The target is phospholipase A2 from placental mammals.

Target sequence: MKVFRVLVVFASCLMAPTHSSFWQFQRMVKRITGRSAFFSYYGYGCYCGLGGKGTPVDDTDRCCLAHDCCYEKLKRLGCQPVLNSYQFRVANGTVLCECALGPGVCCLCGLRACECDKQSAYCFRESLPTYEKNFKQFFSSRPRCGRRKLQC

Starting binder sequence: GLEEWLEELKKLDKKMYELLKEIPKDDELYKRLKDALGFSDMMVRYFVSKYEAAKRRGASEEELREIIEEAMENYEDLEKQYEKIKEEVKKKQQ

A model of the two together, with the target as the first chain:
């Protein structure tokens, strides 16, 4: 039974629709903070964006460090949080995570990815008073960040 | 609909490519504009795929409209970013 359920979940998750958590996270951040995630947060500080290293520069960057760590935990559990599918609703500033594909094991990874994203969206909102646009740089390197790897 | 959104995005892409020619490649503004063009490409790949998949599923006109509205919100964010970069380029030329 476990082997059969794992195989069915694998196949269903690989054939999931285009509701990837990447774009859901972008939409969630916009709904919660009023800001474009890509243009306000991607490439912010040392941890906001793809990969990260060094000491976070402020509270907003610490939100991204926590998010990276949340995703790393999900990866160790066998999930693909950037690609896992979920849906969500926003009611009174609160994110309600939902399964994109209905109940099942694919739903668990999606809900966990949604929870990581939800906590980061709230963290971004709480950190808005100290947001500094000068820390938003476009990538390819962040030489001002140390070389220490992500530590959770 | 989707075709109108694509046409507006193409026009904005042309404006961004023309502005890119005015900025030295080692300037921060050049890198910001290249990222904006990357975001434009990501939008096209995502929203076209999402819309066509919804049509194949037989999605309602309301669901199709909601996809276009989301695409328009992202277009507006891109347009704002372009205008900010354009203004900063003008200041540097003064």
């Amino acid at each position: 039974m476990k082997v059969f359920r794992v195989l069915v979940v694998f196949a269903s998750c690989l054939m999931a629709p285009t509701h990837s958590s990447f774009w859901q996270f972008q939409r969630m951040v916009k709904r919660i903070t009023g800001r474009s995630a890509f243009f306000s947060y991607y490439g912010y500080g040392c941890y906001c964006g793809l990969g990260g290293k060094g000491t976070p520069v402020d509270d907003t960057d610490r939100c991204c460090l926590a998010h990276d760590c949340c995703y790393e935990k999900l990866k160790r559990l066998g999930c693909q949080p950037v690609l896992n599918s979920y849906q969500f609703r926003v009611a009174n500033g609160t994110v309600l995570c939902e399964c994109a594909l209905g109940p099942g094991v694919c739903c668990l990874c999606g809900l966990r990815a949604c929870e990581c994203d939800k906590q980061s969206a709230y963290c971004f909102r709480e950190s808005l008073p100290t947001y500094e646009k000068n820390f938003k740089q476009f990538f390819s390197s962040r030489p001002r960040c140390g070389r220490r790897k992500l530590q959770c | 609909g989707l075709e109108e959104w694509l046409e507006e995005l193409k026009k904005l892409d042309k404006k961004m490519y023309e502005l890119l020619k005015e900025i030295p490649k080692d300037d921060e503004l050049y890198k910001r504009l290249k990222d904006a063009l990357g975001f434009s490409d990501m939008m096209v790949r995502y929203f076209v795929s999402k819309y066509e998949a919804a049509k194949r599923r037989g999605a309602s006109e309301e669901e199709l409209r909601e996809i276009i509205e989301e695409a328009m919100e992202n277009y507006e964010d891109l347009e704002k970013q372009y205008e900010k970069i354009k203004e900063e380029v003008k200041k540097k030329q003064q």

Every structure and every effect on binding described here comes from computation rather than experiment.

## Trial 1

How does Ala36Thr+Leu78Arg fare in the starting binder?

The calculation strongly disfavors it. Binder Ala36 and Leu78 only graze target Phe39, and the variant has no reliable pose. Larger or more polar side chains may sit poorly beside that aromatic ring, though neither substitution is tested alone.

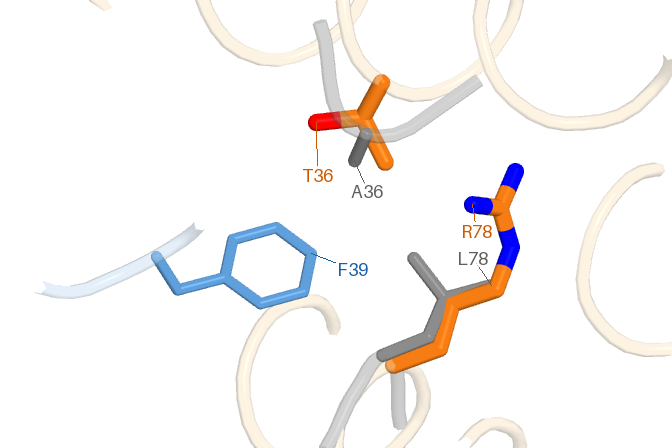
Ala36Thr+Leu78Arg is overlaid on the earlier pose near target Phe39, with old side chains gray, new ones orange and target residues blue. Throughout, dashed lines are the polar contacts of just the one model drawn; the text follows the consensus of the predictions, so the two can differ.

## Trial 2

What happens with Phe39Ala+Glu70Asp?

It is heavily disfavored, and the binder cannot be placed with confidence. The binder's own Phe39, in helix 2, rests against target Trp23, Phe38 and Phe39, while its Glu70 just brushes target Arg27. Removing a ring from that aromatic cluster is the likelier cause.

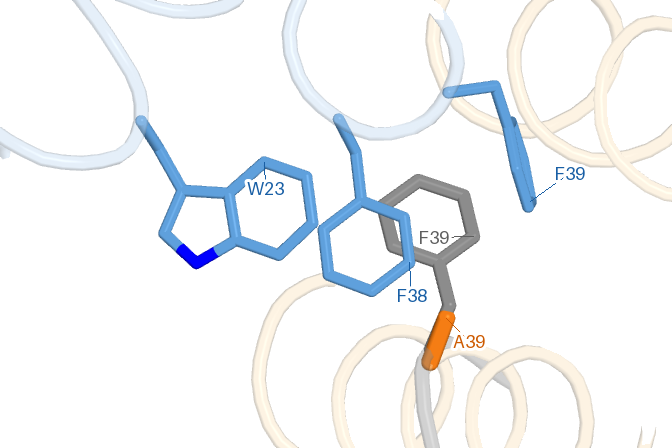
Binder Phe39Ala is overlaid on the earlier pose beside target Trp23, Phe38 and Phe39.

## Trial 3

How does Met43His+Glu70Arg compare?

This pair is strongly disfavored, with no dependable pose. Binder Met43 and Glu70 lightly touch target Trp23 and Arg27, respectively. Histidine may be too polar for the tryptophan's surface, and a new arginine could repel the target's.

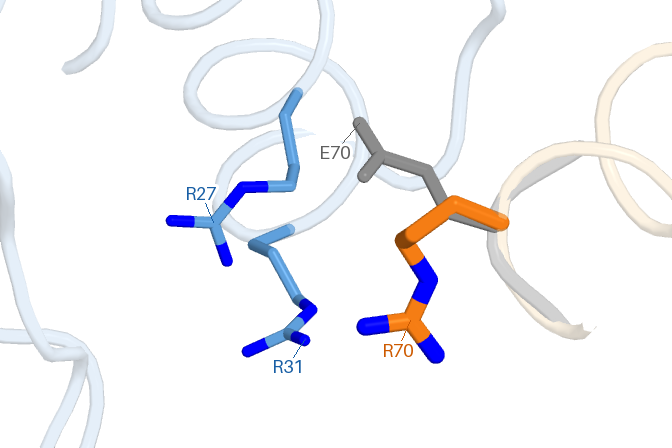
Glu70Arg is overlaid on the earlier pose near target Arg27 and Arg31.

## Trial 4

What does Asp35Tyr+Met43Leu do?

The calculation disfavors it by a wide margin. Binder Asp35 lies against target loop residues Phe138 and Phe139, where tyrosine may be too bulky. Branched leucine may also fit beside target Trp23 less easily than flexible methionine, but the pose is too uncertain to tell.

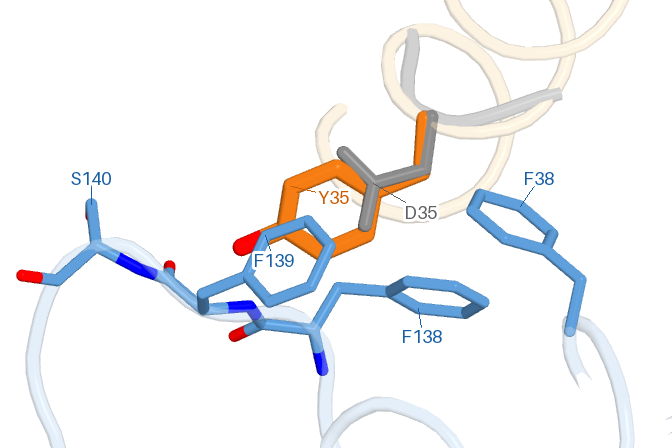
Asp35Tyr is overlaid on the earlier pose among target Phe38, Phe138, Phe139 and Ser140.

## Trial 5

Where does Met43Trp+Asp77Tyr rank?

It is strongly disfavored and yields no trustworthy pose. Binder Asp77, in helix 3, forms a salt bridge with target Lys30 and touches target Ser36 and Phe39. Neutral tyrosine cannot keep that charge pairing, and tryptophan at binder position 43 may add crowding.

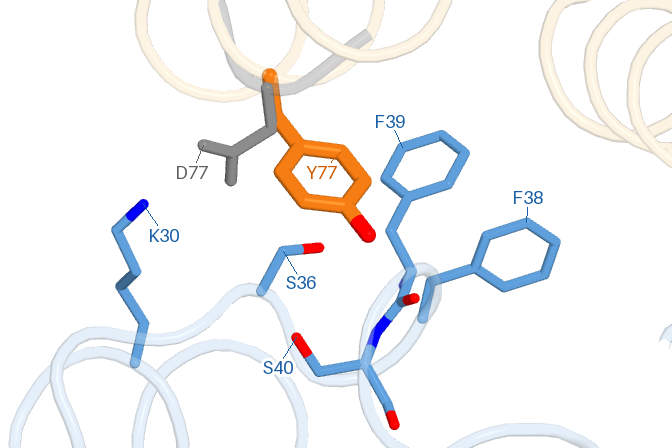
Asp77Tyr is overlaid on the earlier pose near target Lys30, Ser36 and Phe39.

## Trial 6

What comes of Asp35Trp+Phe39Trp?

The calculation heavily disfavors it, leaving the binder's placement uncertain. Both original residues meet aromatic side chains on the target, so tryptophan is chemically plausible, but two such large rings a helical turn apart may not fit.

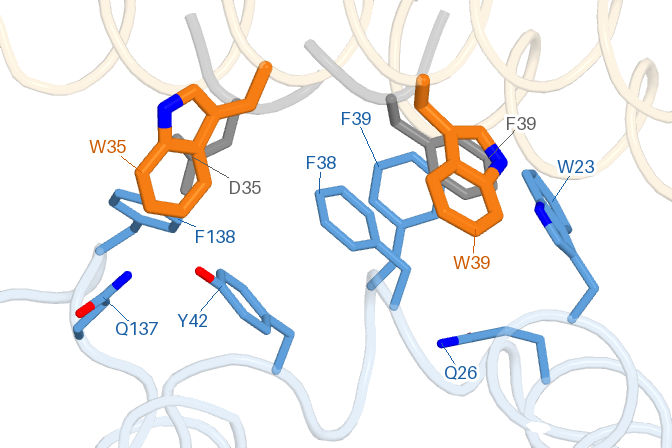
Binder Asp35Trp+Phe39Trp is shown with target Trp23, Phe38, Phe39 and Phe138.

## Trial 7

How does Asp35Ser+Lys90Glu fare?

It is strongly favored and replaces the start as the working design. Binder Ser35 keeps the aspartate's contact with target Phe138, though not with Phe139. A small neutral side chain probably costs less to bury here than a charge. Binder position 90 makes no lasting target contact before or after, so serine is the likelier contributor, although it is not tested alone.

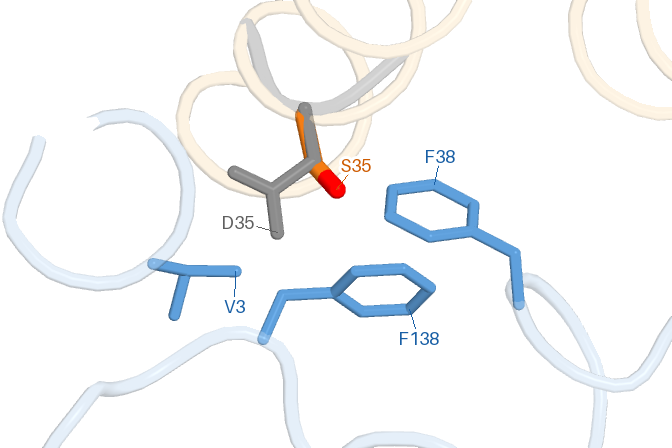
Asp35Ser is shown near target Val3, Phe38 and Phe138, with the old binder overlaid on the new pose.

## Trial 8

What does adding Glu28Arg+Gln81Glu do?

The calculation favors it, and both substitutions join the working design. Binder Glu28 touches target Phe139, whereas Arg28 meets target Phe138 and Ser140, perhaps because its longer chain lies well along that loop. Binder position 81 stays against target Phe39, and binder Leu78 now settles there too. Either substitution could account for the gain.

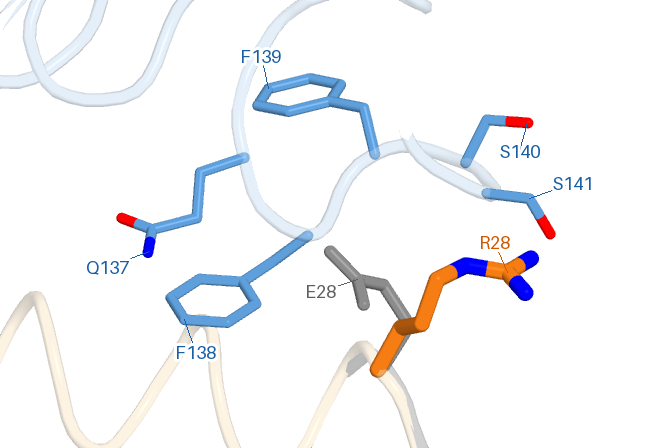
Glu28Arg is shown beside target Phe138, Phe139 and Ser140.

## Trial 9

What happens with Phe39Leu+Asp77Tyr?

It is strongly disfavored against the working design, and no reliable pose emerges. Leucine is hydrophobic but offers no ring to target Trp23, Phe38 and Phe39, while tyrosine again removes the charge that pairs with target Lys30. Either loss might suffice.

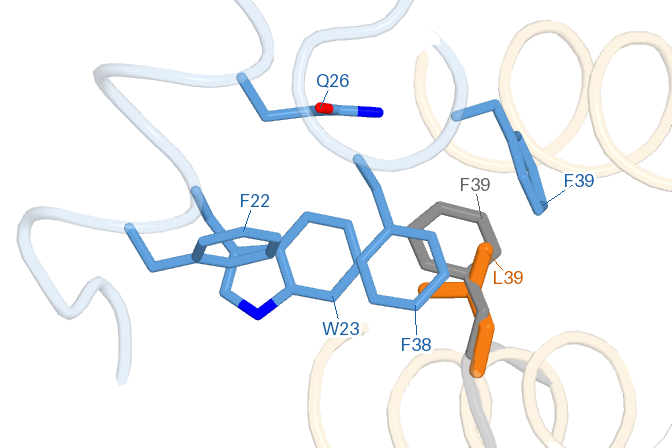
Binder Phe39Leu is overlaid on the earlier pose near target Trp23, Phe38 and Phe39.

## Trial 10

How does Arg45Gln+Asn74Asp compare?

The calculation is essentially indifferent, so the working design stays. Binder Asp74 keeps the asparagine's hydrogen bond to target Gln26, and both it and binder Glu73 gain salt bridges to target Arg27. Binder Phe47 loses contact with target Trp23, possibly offsetting them. Binder position 45 has no persistent target contact in either form.

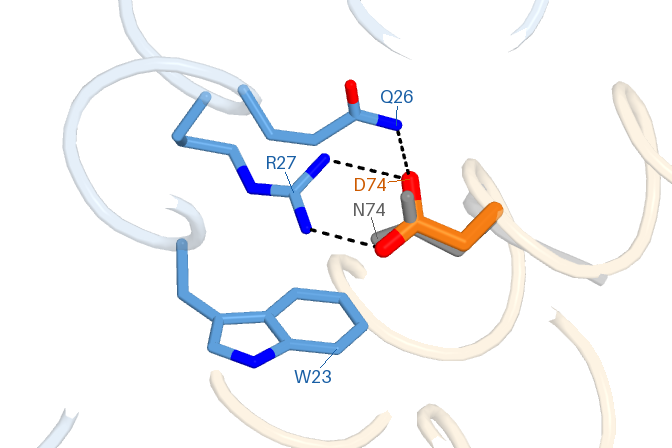
Asn74Asp is shown with target Trp23, Gln26 and Arg27.

## Trial 11

What comes of Arg32His+Met42Phe?

It is heavily disfavored. Binder His32 retains the arginine's contacts with target Phe138 and Phe139, and binder Phe42 keeps target Phe22 and Trp23 while adding His19. Binder Lys31 loses target Phe138, but the contacts do not readily explain so large a drop.

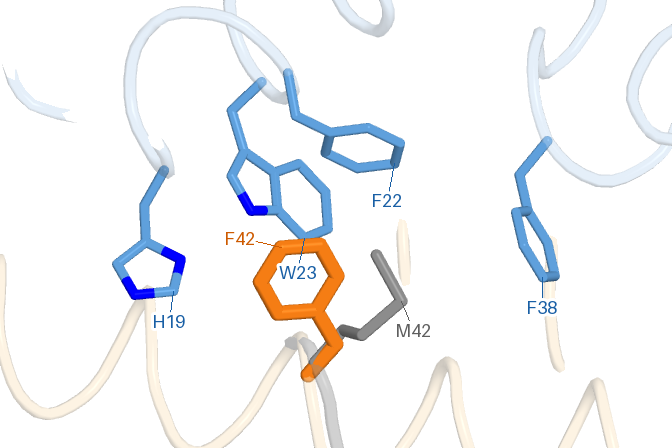
Met42Phe is shown with target His19, Phe22, Trp23 and Phe38.

## Trial 12

Where does Ser35Phe+Phe39Tyr rank?

The calculation disfavors it. Binder Phe35 reaches target Phe38 and Tyr42 as well as Phe138, and binder Tyr39 keeps its aromatic neighbors while hydrogen bonding to target Gln26. Binder Ala36 gains target Phe39, but binder Met43 loses target Trp23. The extra bulk may disturb the fit more than the new contacts repay.

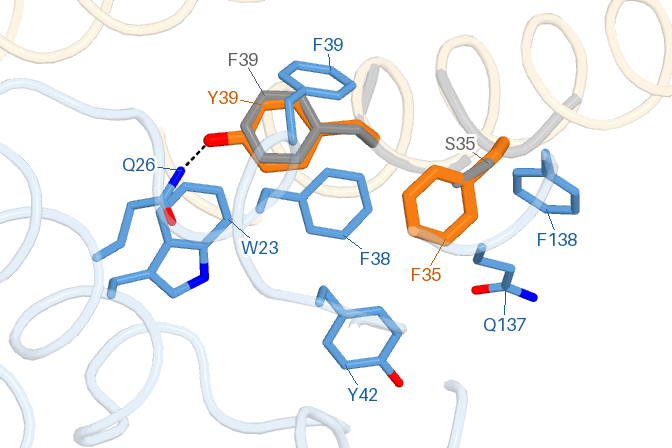
Binder Ser35Phe+Phe39Tyr is shown with target Trp23, Gln26, Phe38, Tyr42 and Phe138.

## Trial 13

What does Tyr46Leu+Asn74Tyr do?

It is disfavored by a large margin. Binder Tyr46 spans target Thr18 and Trp23, whereas leucine reaches only Trp23. Binder Tyr74 trades the hydrogen bond to target Gln26 for glancing contacts, and binder Phe39 loses target Trp23. Thinner coverage of that tryptophan and the missing hydrogen bond probably both matter.

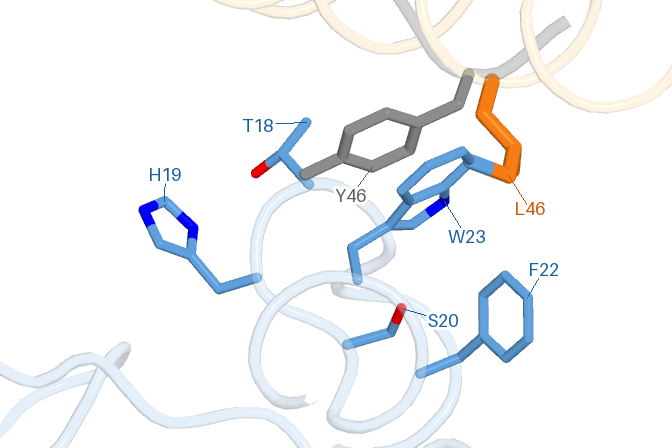
Tyr46Leu is shown near target Thr18, His19 and Trp23.

## Trial 14

How does Arg32Tyr+Leu78Val fare?

The calculation strongly disfavors it. Binder Tyr32 keeps target Phe138 and Phe139 and adds target Phe39, which binder Val78 still touches and binder Ala36 now reaches. However, binder Lys31 and Ser35 lose target Phe138, and binder Met42 loses target Trp23, suggesting that helix 2 sits less snugly.

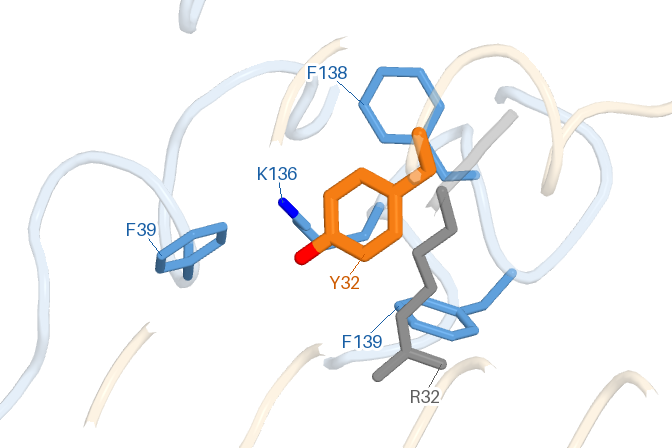
Arg32Tyr is shown with target Phe39, Lys136, Phe138 and Phe139.

## Trial 15

What happens with Arg28Asp+Asp77Gly?

It is strongly disfavored, and the binder shifts. Binder Asp28 leaves target Phe138 and Ser140 for a salt bridge with Arg142, while binder Gly77 loses the bridge to target Lys30 and may loosen its helix. Binder Ser35 gains a hydrogen bond to target Tyr42, but it and Lys31 leave target Phe138. Binder Glu70 loses target Arg27, and binder Arg32 approaches target Lys136, where like charges probably repel.

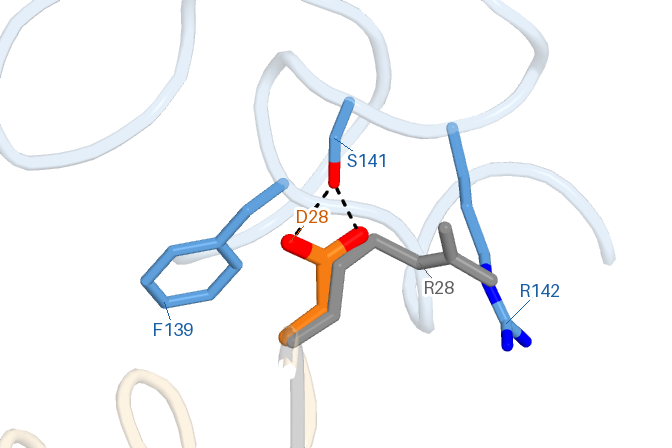
Arg28Asp is shown near target Phe139, Ser141 and Arg142, with the old binder overlaid on the new pose.

## What the predictions favor

The best-ranked design carries Glu28Arg+Asp35Ser+Gln81Glu+Lys90Glu and is strongly favored over the start, with a confidently predicted interface.

Final binder sequence: GLEEWLEELKKLDKKMYELLKEIPKDDRLYKRLKSALGFSDMMVRYFVSKYEAAKRRGASEEELREIIEEAMENYEDLEKEYEKIKEEVEKKQQ

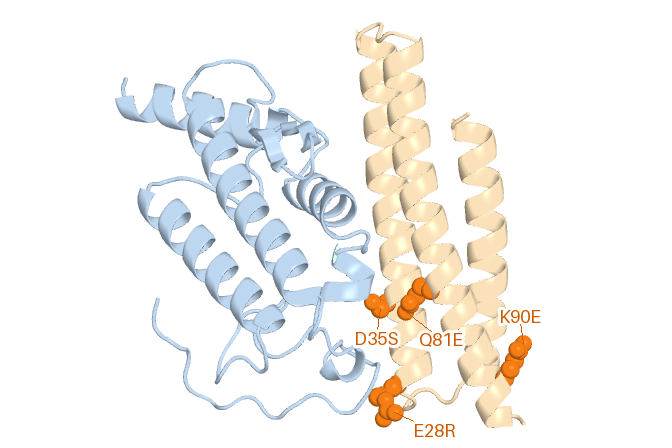
The final complex shows the target in pale blue, the binder in pale orange and side chains that differ from the start as orange spheres.

The predictions favor a hydrophobic face on binder helix 2, with Phe39 in the target's aromatic cluster and Met42, Met43, Tyr46 and Phe47 around target Trp23. Near target Phe138, they favor a small, neutral Ser35 alongside the binder's long Arg28, Lys31 and Arg32. On helix 3, they favor an acid at 77 for target Lys30, a compact hydrogen-bonding residue at 74 for target Gln26, and Leu78 and Glu81 against target Phe39.

Because substitutions come in pairs, these preferences are inferences. The calculations argue against replacing binder Phe39, Met43 or Asp77, shortening Tyr46, or putting rings at positions 32, 35, 42 or 74. Added contacts alone do not ensure better predicted binding, especially when packing on target Trp23 or Phe138 is lost.